# Shaping an antibody against a Halorubrum protein

How does an antibody grip a surface where acidic side chains and small polar groups sit among exposed hydrocarbon? Covering the greasy parts releases water, but covering a charge or hydroxyl is costly unless the binder supplies a partner. That is the problem posed by this site on a halobacterial output domain-containing protein from Halorubrum, of which the sequence may be just one domain.

Target: MTDVDRVAVESSAERGREHRDTYDWTATSPSAGVVETVATATGRDPLALPQLYDSVETDALDSLVRASGCGLSVTFGFAGCEVTAESDGTVSVRPLGADDDAEP

Starting antibody Fv: VH: EVQLQESGPSLVKPSQTLSLTCSVTGDSVTSDAWSWIRKFPGNKLEYMGYILIDGKTYYHPSLKSRISITRDTSKNQYYLQLNSVTTEDTATYYCARGTGEYWGQGTSVTVSS VL: DIVLTQSPATLSVTPGDSVSLSCRASQSVYSFLHWYQQKSHESPRLLIKYAKTLLSGIPSRFSGSGSGTDFTLSINSVETEDFGMYFCQQILSDPFTFGGGTKLEIK

This is the structural model for those sequences.
Amino acid sequence: MTDVDRVAVESSAERGREHRDTYDWTATSPSAGVVETVATATGRDPLALPQLYDSVETDALDSLVRASGCGLSVTFGFAGCEVTAESDGTVSVRPLGADDDAEP
Amino acid sequence: EVQLQESGPSLVKPSQTLSLTCSVTGDSVTSDAWSWIRKFPGNKLEYMGYILIDGKTYYHPSLKSRISITRDTSKNQYYLQLNSVTTEDTATYYCARGTGEYWGQGTSVTVSS
Amino acid sequence: DIVLTQSPATLSVTPGDSVSLSCRASQSVYSFLHWYQQKSHESPRLLIKYAKTLLSGIPSRFSGSGSGTDFTLSINSVETEDFGMYFCQQILSDPFTFGGGTKLEIK
């Protein structure tokens, strides 16, 4: 029986590339959760962030994510990040330049 | 190493206009948002308003009729103008980046006849 | 306007004590709350952003906790340089507002 290489330190890799938070969409709007998650992931001052409505139709985002019970997922670019908001309450944020490094 | 420095008069008479300058080094006034905040006697802080990267401004509703925040890119400065001051405007005035990432040293302004 | 209520107004301690400072918001601000320190004759200094994120260069004895309406700034083993005023600020919505402050003073 061959020893399997132990899995590398996963927590450090996850912390460096993707930031994730969970929300209750009955208490927090999806738009608010997106801004909060991006703000904490980037550490940027709230006034230094671009307006969310320049990246996505915020009323549509809120309605779609809140109304769906079927695992809806919306992905878009905002503040230099790839953002995914899910009907289950999850918001995931990944810096666009962290993995791809395709377009400096 | 962003540094902010307030300058302007320390004494202003009632009904006059208070004009303050914030000189910024280590960053550009067009690359970030910039704020004015004041601290009253008794340690009460009030966020007066800000100017955004695109030049749009926000002012505290209680000040909206008499406040103006502007900037000058060639001098790397931004400004506070507060019209029709009263003794209730006596405070230490601070310039700050964003909501309060970096603060100037503050300048004490007394409104008195 | 969102009102922030800080308590206690004054906290008298001996160096080495551990303390907690409270900030309560009149409505949920989620995690949109910053903590500042202002020592005598100095400008405010940002300590903690977004309720819990300690800024680089701030001693690890400082920490923040809470979300929604109840927030706490904790100082583990107070040092003499820590005495001064502490303010919370909500940055959820305009107008941004500050708490009334807590004065941390030597007993």

All structures here are computed, and every binding outcome is a prediction drawn from them, not a measurement. Binder residues carry HC (heavy chain) or LC (light chain) and are numbered sequentially along each chain, not by an antibody scheme. Residues without a chain label belong to the target. The parent is the best design so far.

## HC T99->F, HC E101->R, LC I91->F

Q: In CDR-H3, HC T99 hydrogen-bonds to D45 and touches P46 and L47, while HC E101 sits near D45, acid against acid. LC I91, in CDR-L3, rests on P46. Should I worry that these mutations will wreck binding?

A: Yes, binding is predicted to worsen greatly, and the parent stays. The mutant has no reliable placement. Arginine might suit D45, but HC F99 lacks threonine's hydroxyl, and the added rings may crowd the loop.

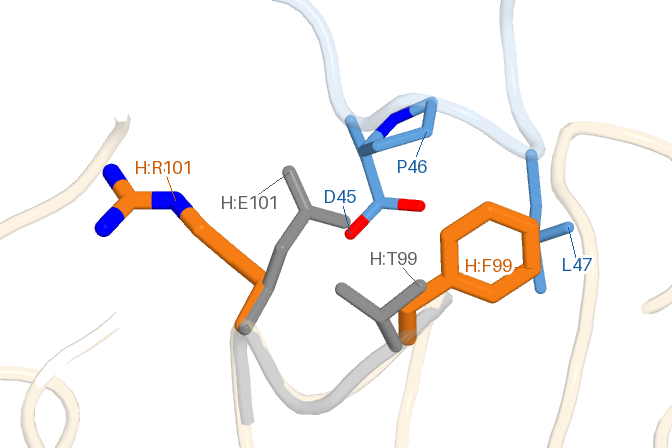
HC T99->F and HC E101->R on the parent's pose near D45, P46 and L47, with old side chains gray, new ones orange and target residues blue. Throughout, dashed lines are the polar contacts of just the one model drawn; a bond that most other predictions lack is treated as absent in the text.

## HC Y50->R, HC T99->K, LC I91->V

Q: HC Y50, in CDR-H2, lies against L47, HC T99 bonds to D45, and LC I91 meets P46. Does this mutant gain or lose affinity?

A: It loses much of its predicted affinity, so the parent stands. The model cannot settle on a complex. Despite the nearby acid, long cations may be poor neighbours for nonpolar P46 and L47.

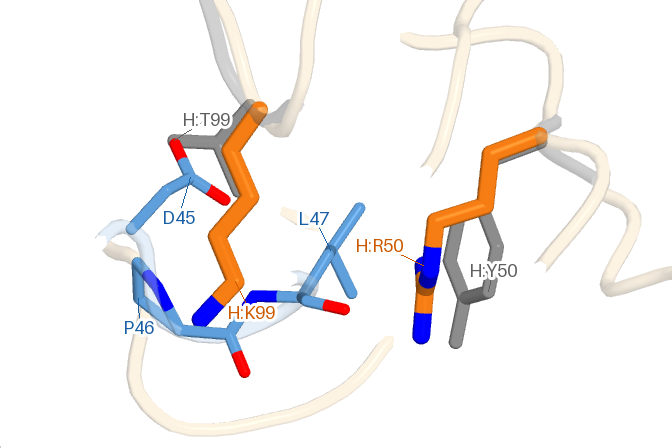
HC T99->K and HC Y50->R on the parent's pose, beside D45, P46 and L47.

## LC Y30->D, LC F96->L

Q: LC Y30, in CDR-L1, leans on T28, and LC F96, in CDR-L3, on L47. Can a mutant with smaller side chains here out-bind the parent?

A: Yes, it is predicted to, and it becomes the parent. The pose shifts. LC D30 hydrogen-bonds to S29, though it also nears acidic D62, and LC L96 keeps the L47 contact. HC D32 now bonds to the backbone of D45 and HC I53 reaches R44, while HC L52 draws back from L47 and HC T99 from P46. The smaller residues may allow better seating, but their contributions cannot be separated.

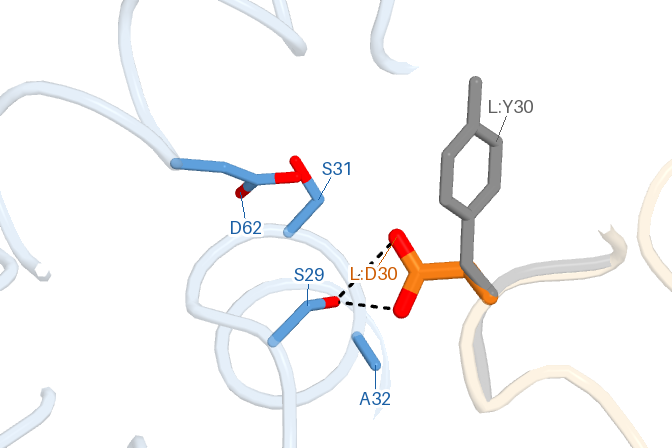
LC Y30->D near S29, S31, A32 and D62, with the earlier binder laid onto the mutant's pose.

## HC Y50->Q, LC Y50->L

Q: HC Y50 covers L47, and LC Y50, in CDR-L2, lies across E36 and P46. Before I order this mutant, should I expect better or worse binding?

A: Much worse, by prediction, and the parent is kept. No convincing complex emerges. Both mutations remove an aromatic ring, so lost contact surface is a plausible cause.

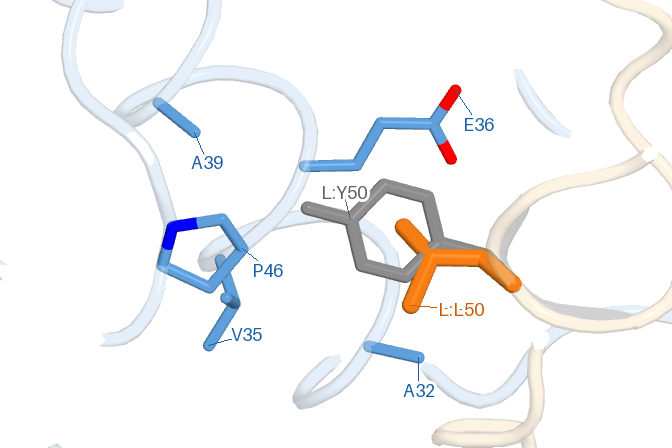
LC Y50->L on the parent's pose, among A32, V35, E36, A39 and P46.

## HC A33->I, LC L96->F

Q: HC A33, in CDR-H1, and LC L96 both touch L47. Is enlarging them a threat to binding?

A: Yes, the predicted drop is large, and neither mutation is kept. The binding mode becomes uncertain. The space around L47 may already be full.

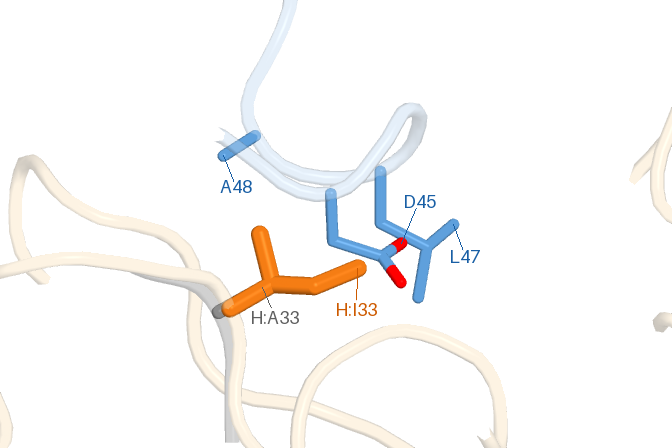
HC A33->I on the parent's pose, next to D45, L47 and A48.

## HC A33->L, HC E101->N, LC F32->I

Q: HC A33 meets L47, HC E101 lies near the like charge of D45, and LC F32, in CDR-L1, covers A32 and V35. Is affinity gained or lost?

A: Computed affinity falls sharply, leaving the parent in place. The mutant cannot be positioned with confidence. Any relief from removing the acid may be outweighed by crowding at L47 or by losing the ring over the helix.

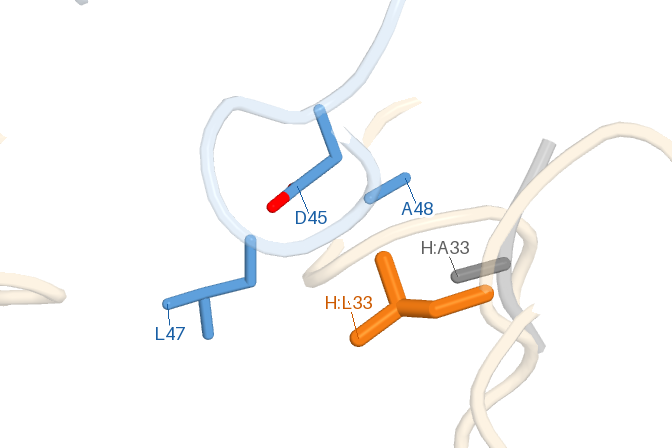
HC A33->L beside D45, L47 and A48.

## HC D32->S, HC I53->V, LC L96->Y

Q: HC D32, in CDR-H1, touches R44 and bonds to the D45 backbone. HC I53, in CDR-H2, also touches R44, and LC L96 meets L47. Can this mutant beat the parent?

A: No, it is predicted to fall far short and is set aside. Its placement is unresolved. The shorter HC side chains may lose their hold near R44, while tyrosine brings bulk and a hydroxyl to a nonpolar spot.

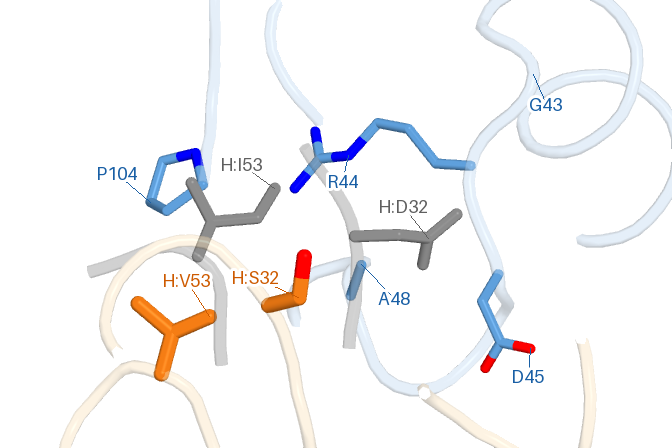
HC D32->S and HC I53->V with G43, R44, D45, A48 and P104.

## HC L52->K, HC Y58->N, LC K52->H

Q: In CDR-H2, HC L52 only grazes L47 and HC Y58 has no lasting target contact. LC K52, in CDR-L2, touches A27 and hydrogen-bonds to T28. If I order this mutant, will it bind better or worse?

A: Better, in the model, and all three mutations enter the parent. HC K52 still just brushes L47, HC N58 stays clear of the target, and LC H52 has only a faint contact with T28. These contacts do not explain the gain.

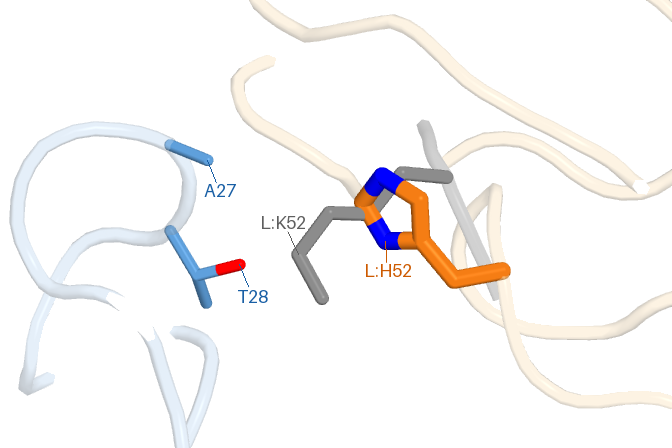
LC K52->H next to A27 and T28.

## HC T99->I, LC D30->N

Q: HC T99 bonds to D45 through both backbone and side chain, and LC D30 bonds to S29. Should these mutations worry me?

A: Yes, predicted binding weakens, and the parent remains. HC I99 keeps the backbone bond and touches P46, but has no hydroxyl for D45. LC N30 bonds to both S29 and D62, while LC Y50 and LC I91 slip off P46. The missing hydroxyl is a plausible cost, though it is not tested alone.

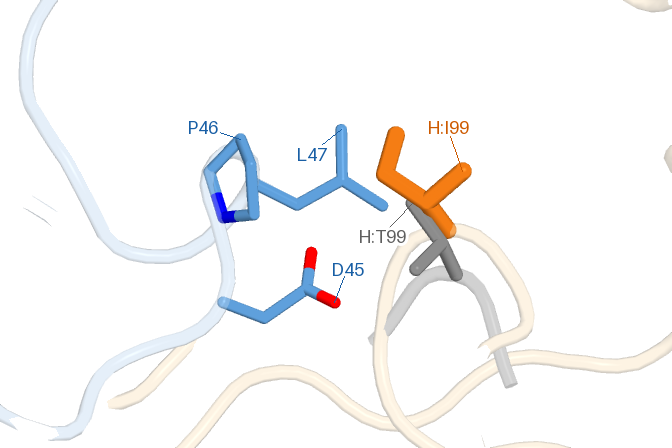
HC T99->I against D45, P46 and L47.

## HC G98->R, LC D30->A

Q: HC G98, in CDR-H3, skims D45 and L47, and LC D30 bonds to S29. Which way does affinity move?

A: Steeply down, the model predicts, so the parent is unchanged. No dependable pose is found. Arginine may not fit where glycine sits, and alanine's side chain cannot bond to S29.

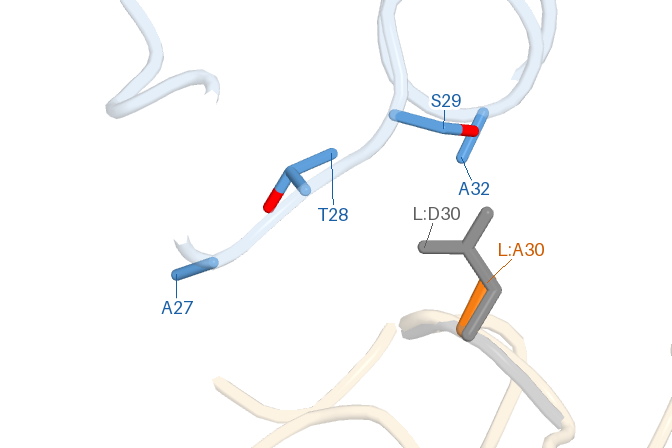
LC D30->A on the parent's pose, near A27, T28, S29 and A32.

## HC A33->V, LC D30->Y, LC L96->M

Q: HC A33 and LC L96 flank L47, and LC D30 partners S29. Can this mutant outdo the parent?

A: No, it trails far behind in predicted binding and is dropped. The complex is poorly defined. Even valine may be too large beside L47, and the restored LC Y30 may not suit the shifted pose.

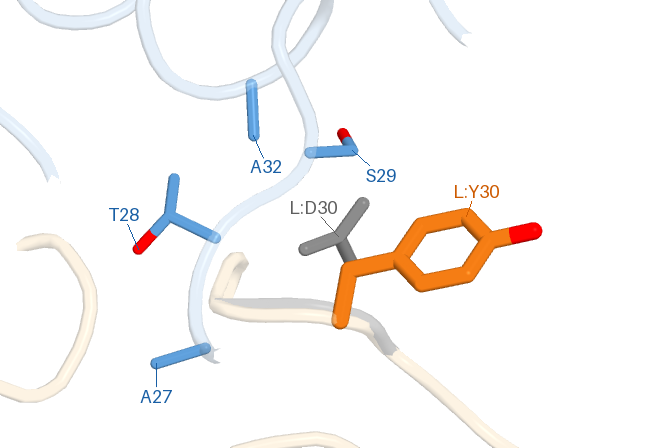
LC D30->Y on the parent's pose, with A27, T28, S29 and A32.

## HC Y50->F, LC Y50->V

Q: HC Y50 sits against L47, and LC Y50 spans E36 and P46. Would ordering this mutant get me a stronger or weaker binder?

A: A far weaker one is expected, so the parent holds. HC F50 still meets L47, whereas LC V50 touches E36 but no longer reaches P46. The lost LC ring is the likelier cause, although the HC hydroxyl could matter too.

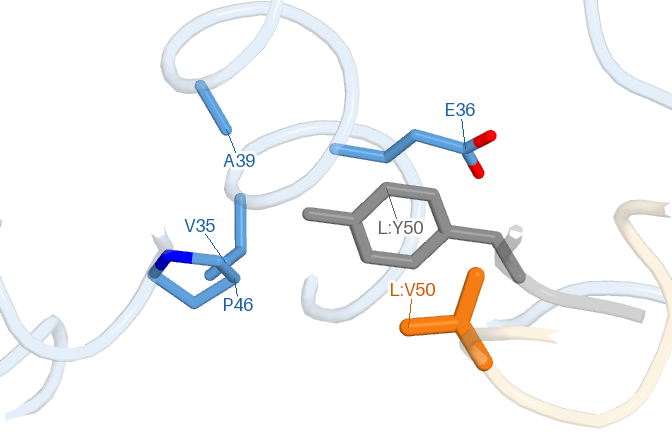
LC Y50->V among V35, E36, A39 and P46.

## HC G98->N, HC G100->Y

Q: Both CDR-H3 glycines lightly touch D45, and HC G98 also brushes L47. Might giving them side chains ruin binding?

A: Yes, a severe loss is predicted, and the glycines stay. The model finds no trustworthy arrangement. Glycine may give this short loop the shape or clearance that brings HC T99 to D45.

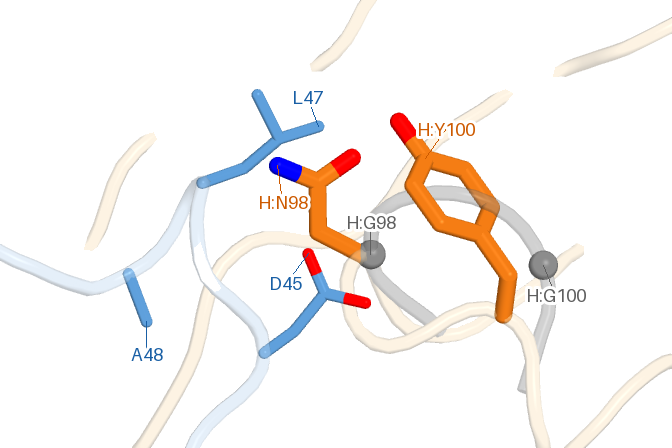
HC G98->N and HC G100->Y on the parent's pose, by D45, L47 and A48.

## LC D30->G, LC F32->N, LC I91->F

Q: LC D30 bonds to S29, LC F32 covers A32 and V35, and LC I91 touches P46. Does affinity rise or fall?

A: It falls a long way in the prediction, and the parent is retained. LC G30 and LC N32 lose steady contact with the target, while LC F91 still meets P46. HC D27 and HC D32 form salt bridges with R44, though positive HC R97 also comes near it. The bridges apparently cannot replace the CDR-L1 grip.

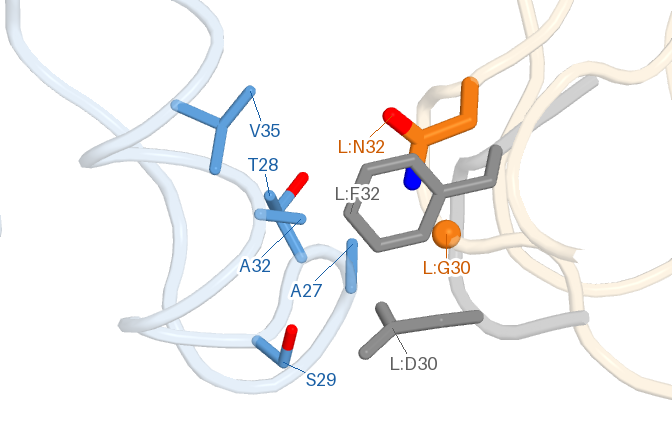
LC D30->G and LC F32->N near A27, T28, S29, A32 and V35.

## HC T99->L, LC D30->L, LC Y50->K

Q: HC T99 bonds to D45, LC D30 bonds to S29, and LC Y50 lies over E36 and P46. Can this mutant bind more tightly than the parent?

A: No, its modelled binding is far poorer, and it goes no further. Its position on the target is unclear. Lysine could pair with E36, but the mutant gives up a ring and the polar groups facing D45 and S29.

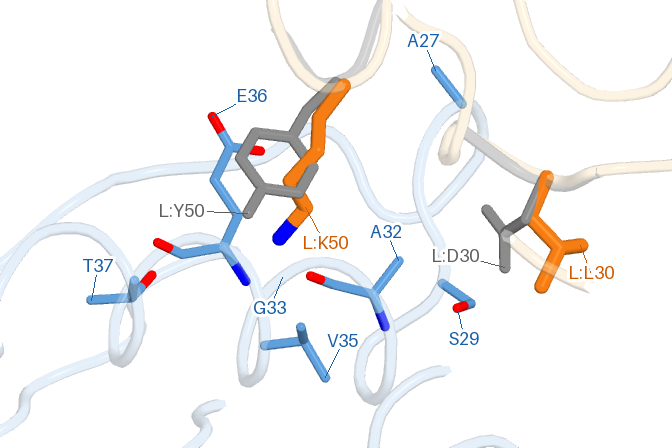
LC D30->L and LC Y50->K on the parent's pose, with A27, S29, A32, G33, V35, E36 and T37.

## LC Y50->F, LC I91->Y

Q: LC Y50 contacts E36 and P46, and LC I91 also contacts P46. I am weighing an order: is this mutant better or worse?

A: Better; predicted binding improves, and both mutations are kept. LC F50 now nestles against Y23, T28, A32 and E36, while LC Y91 covers P46. LC K49 gains a salt bridge with E36 as LC T53 loses its bond there, and LC S31 bonds to T28. The rings may be dividing the work, one on the helix and one on the proline, but neither is tested alone.

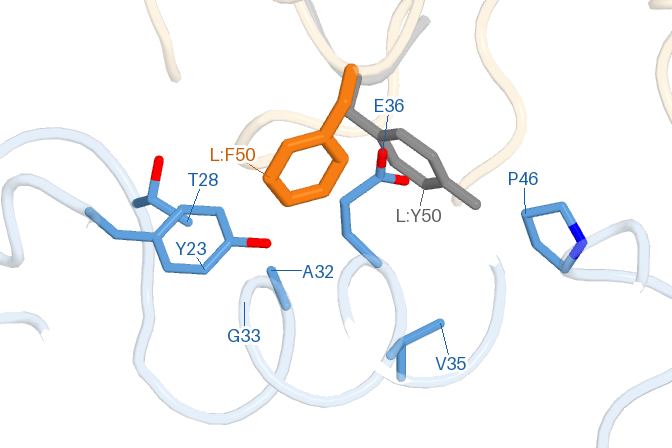
LC Y50->F among Y23, T28, A32, G33, V35, E36 and P46.

## What this target wants

That last mutant is the best overall, with a confidently modelled interface and far better predicted binding than the start. It carries HC L52->K, HC Y58->N, LC Y30->D, LC Y50->F, LC K52->H, LC I91->Y and LC F96->L.

Final design: VH: EVQLQESGPSLVKPSQTLSLTCSVTGDSVTSDAWSWIRKFPGNKLEYMGYIKIDGKTNYHPSLKSRISITRDTSKNQYYLQLNSVTTEDTATYYCARGTGEYWGQGTSVTVSS VL: DIVLTQSPATLSVTPGDSVSLSCRASQSVDSFLHWYQQKSHESPRLLIKFAHTLLSGIPSRFSGSGSGTDFTLSINSVETEDFGMYFCQQYLSDPLTFGGGTKLEIK

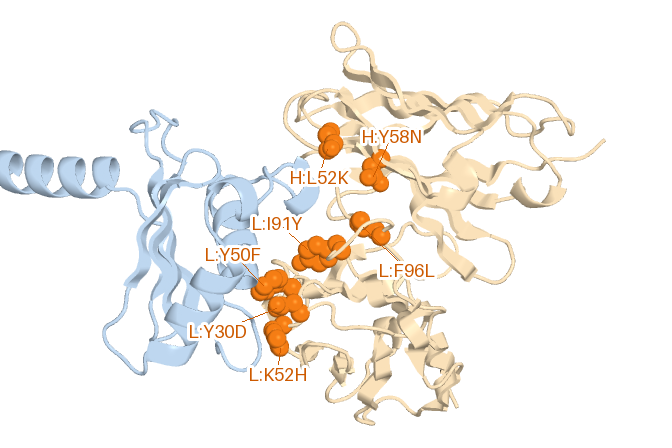
The whole final complex, with the target pale blue, the binder pale orange and side chains that differ from the start as orange spheres.

Because mutations always come in groups, advice on single positions is inference. At the target's D45-to-L47 stretch, the predictions favor a snug fit. Small HC A33, aromatic HC Y50 and aliphatic LC L96 surround L47, and LC Y91 covers P46. D45 is held by the hydroxyl and backbone of HC T99, with HC D32 bonding to its backbone.

Over the helix at A32, V35 and E36, they favor rings at LC F32 and LC F50, plus positive LC K49 for E36. The loop at T28 and S29 suits short polar partners, LC S31 and LC D30.

The predictions argue against enlarging HC A33 or the glycines flanking HC T99, removing the rings over the helix, or replacing HC T99 or LC D30 with hydrocarbon. A nearby target acid is not reason enough to add a positive charge at the expense of a close fit.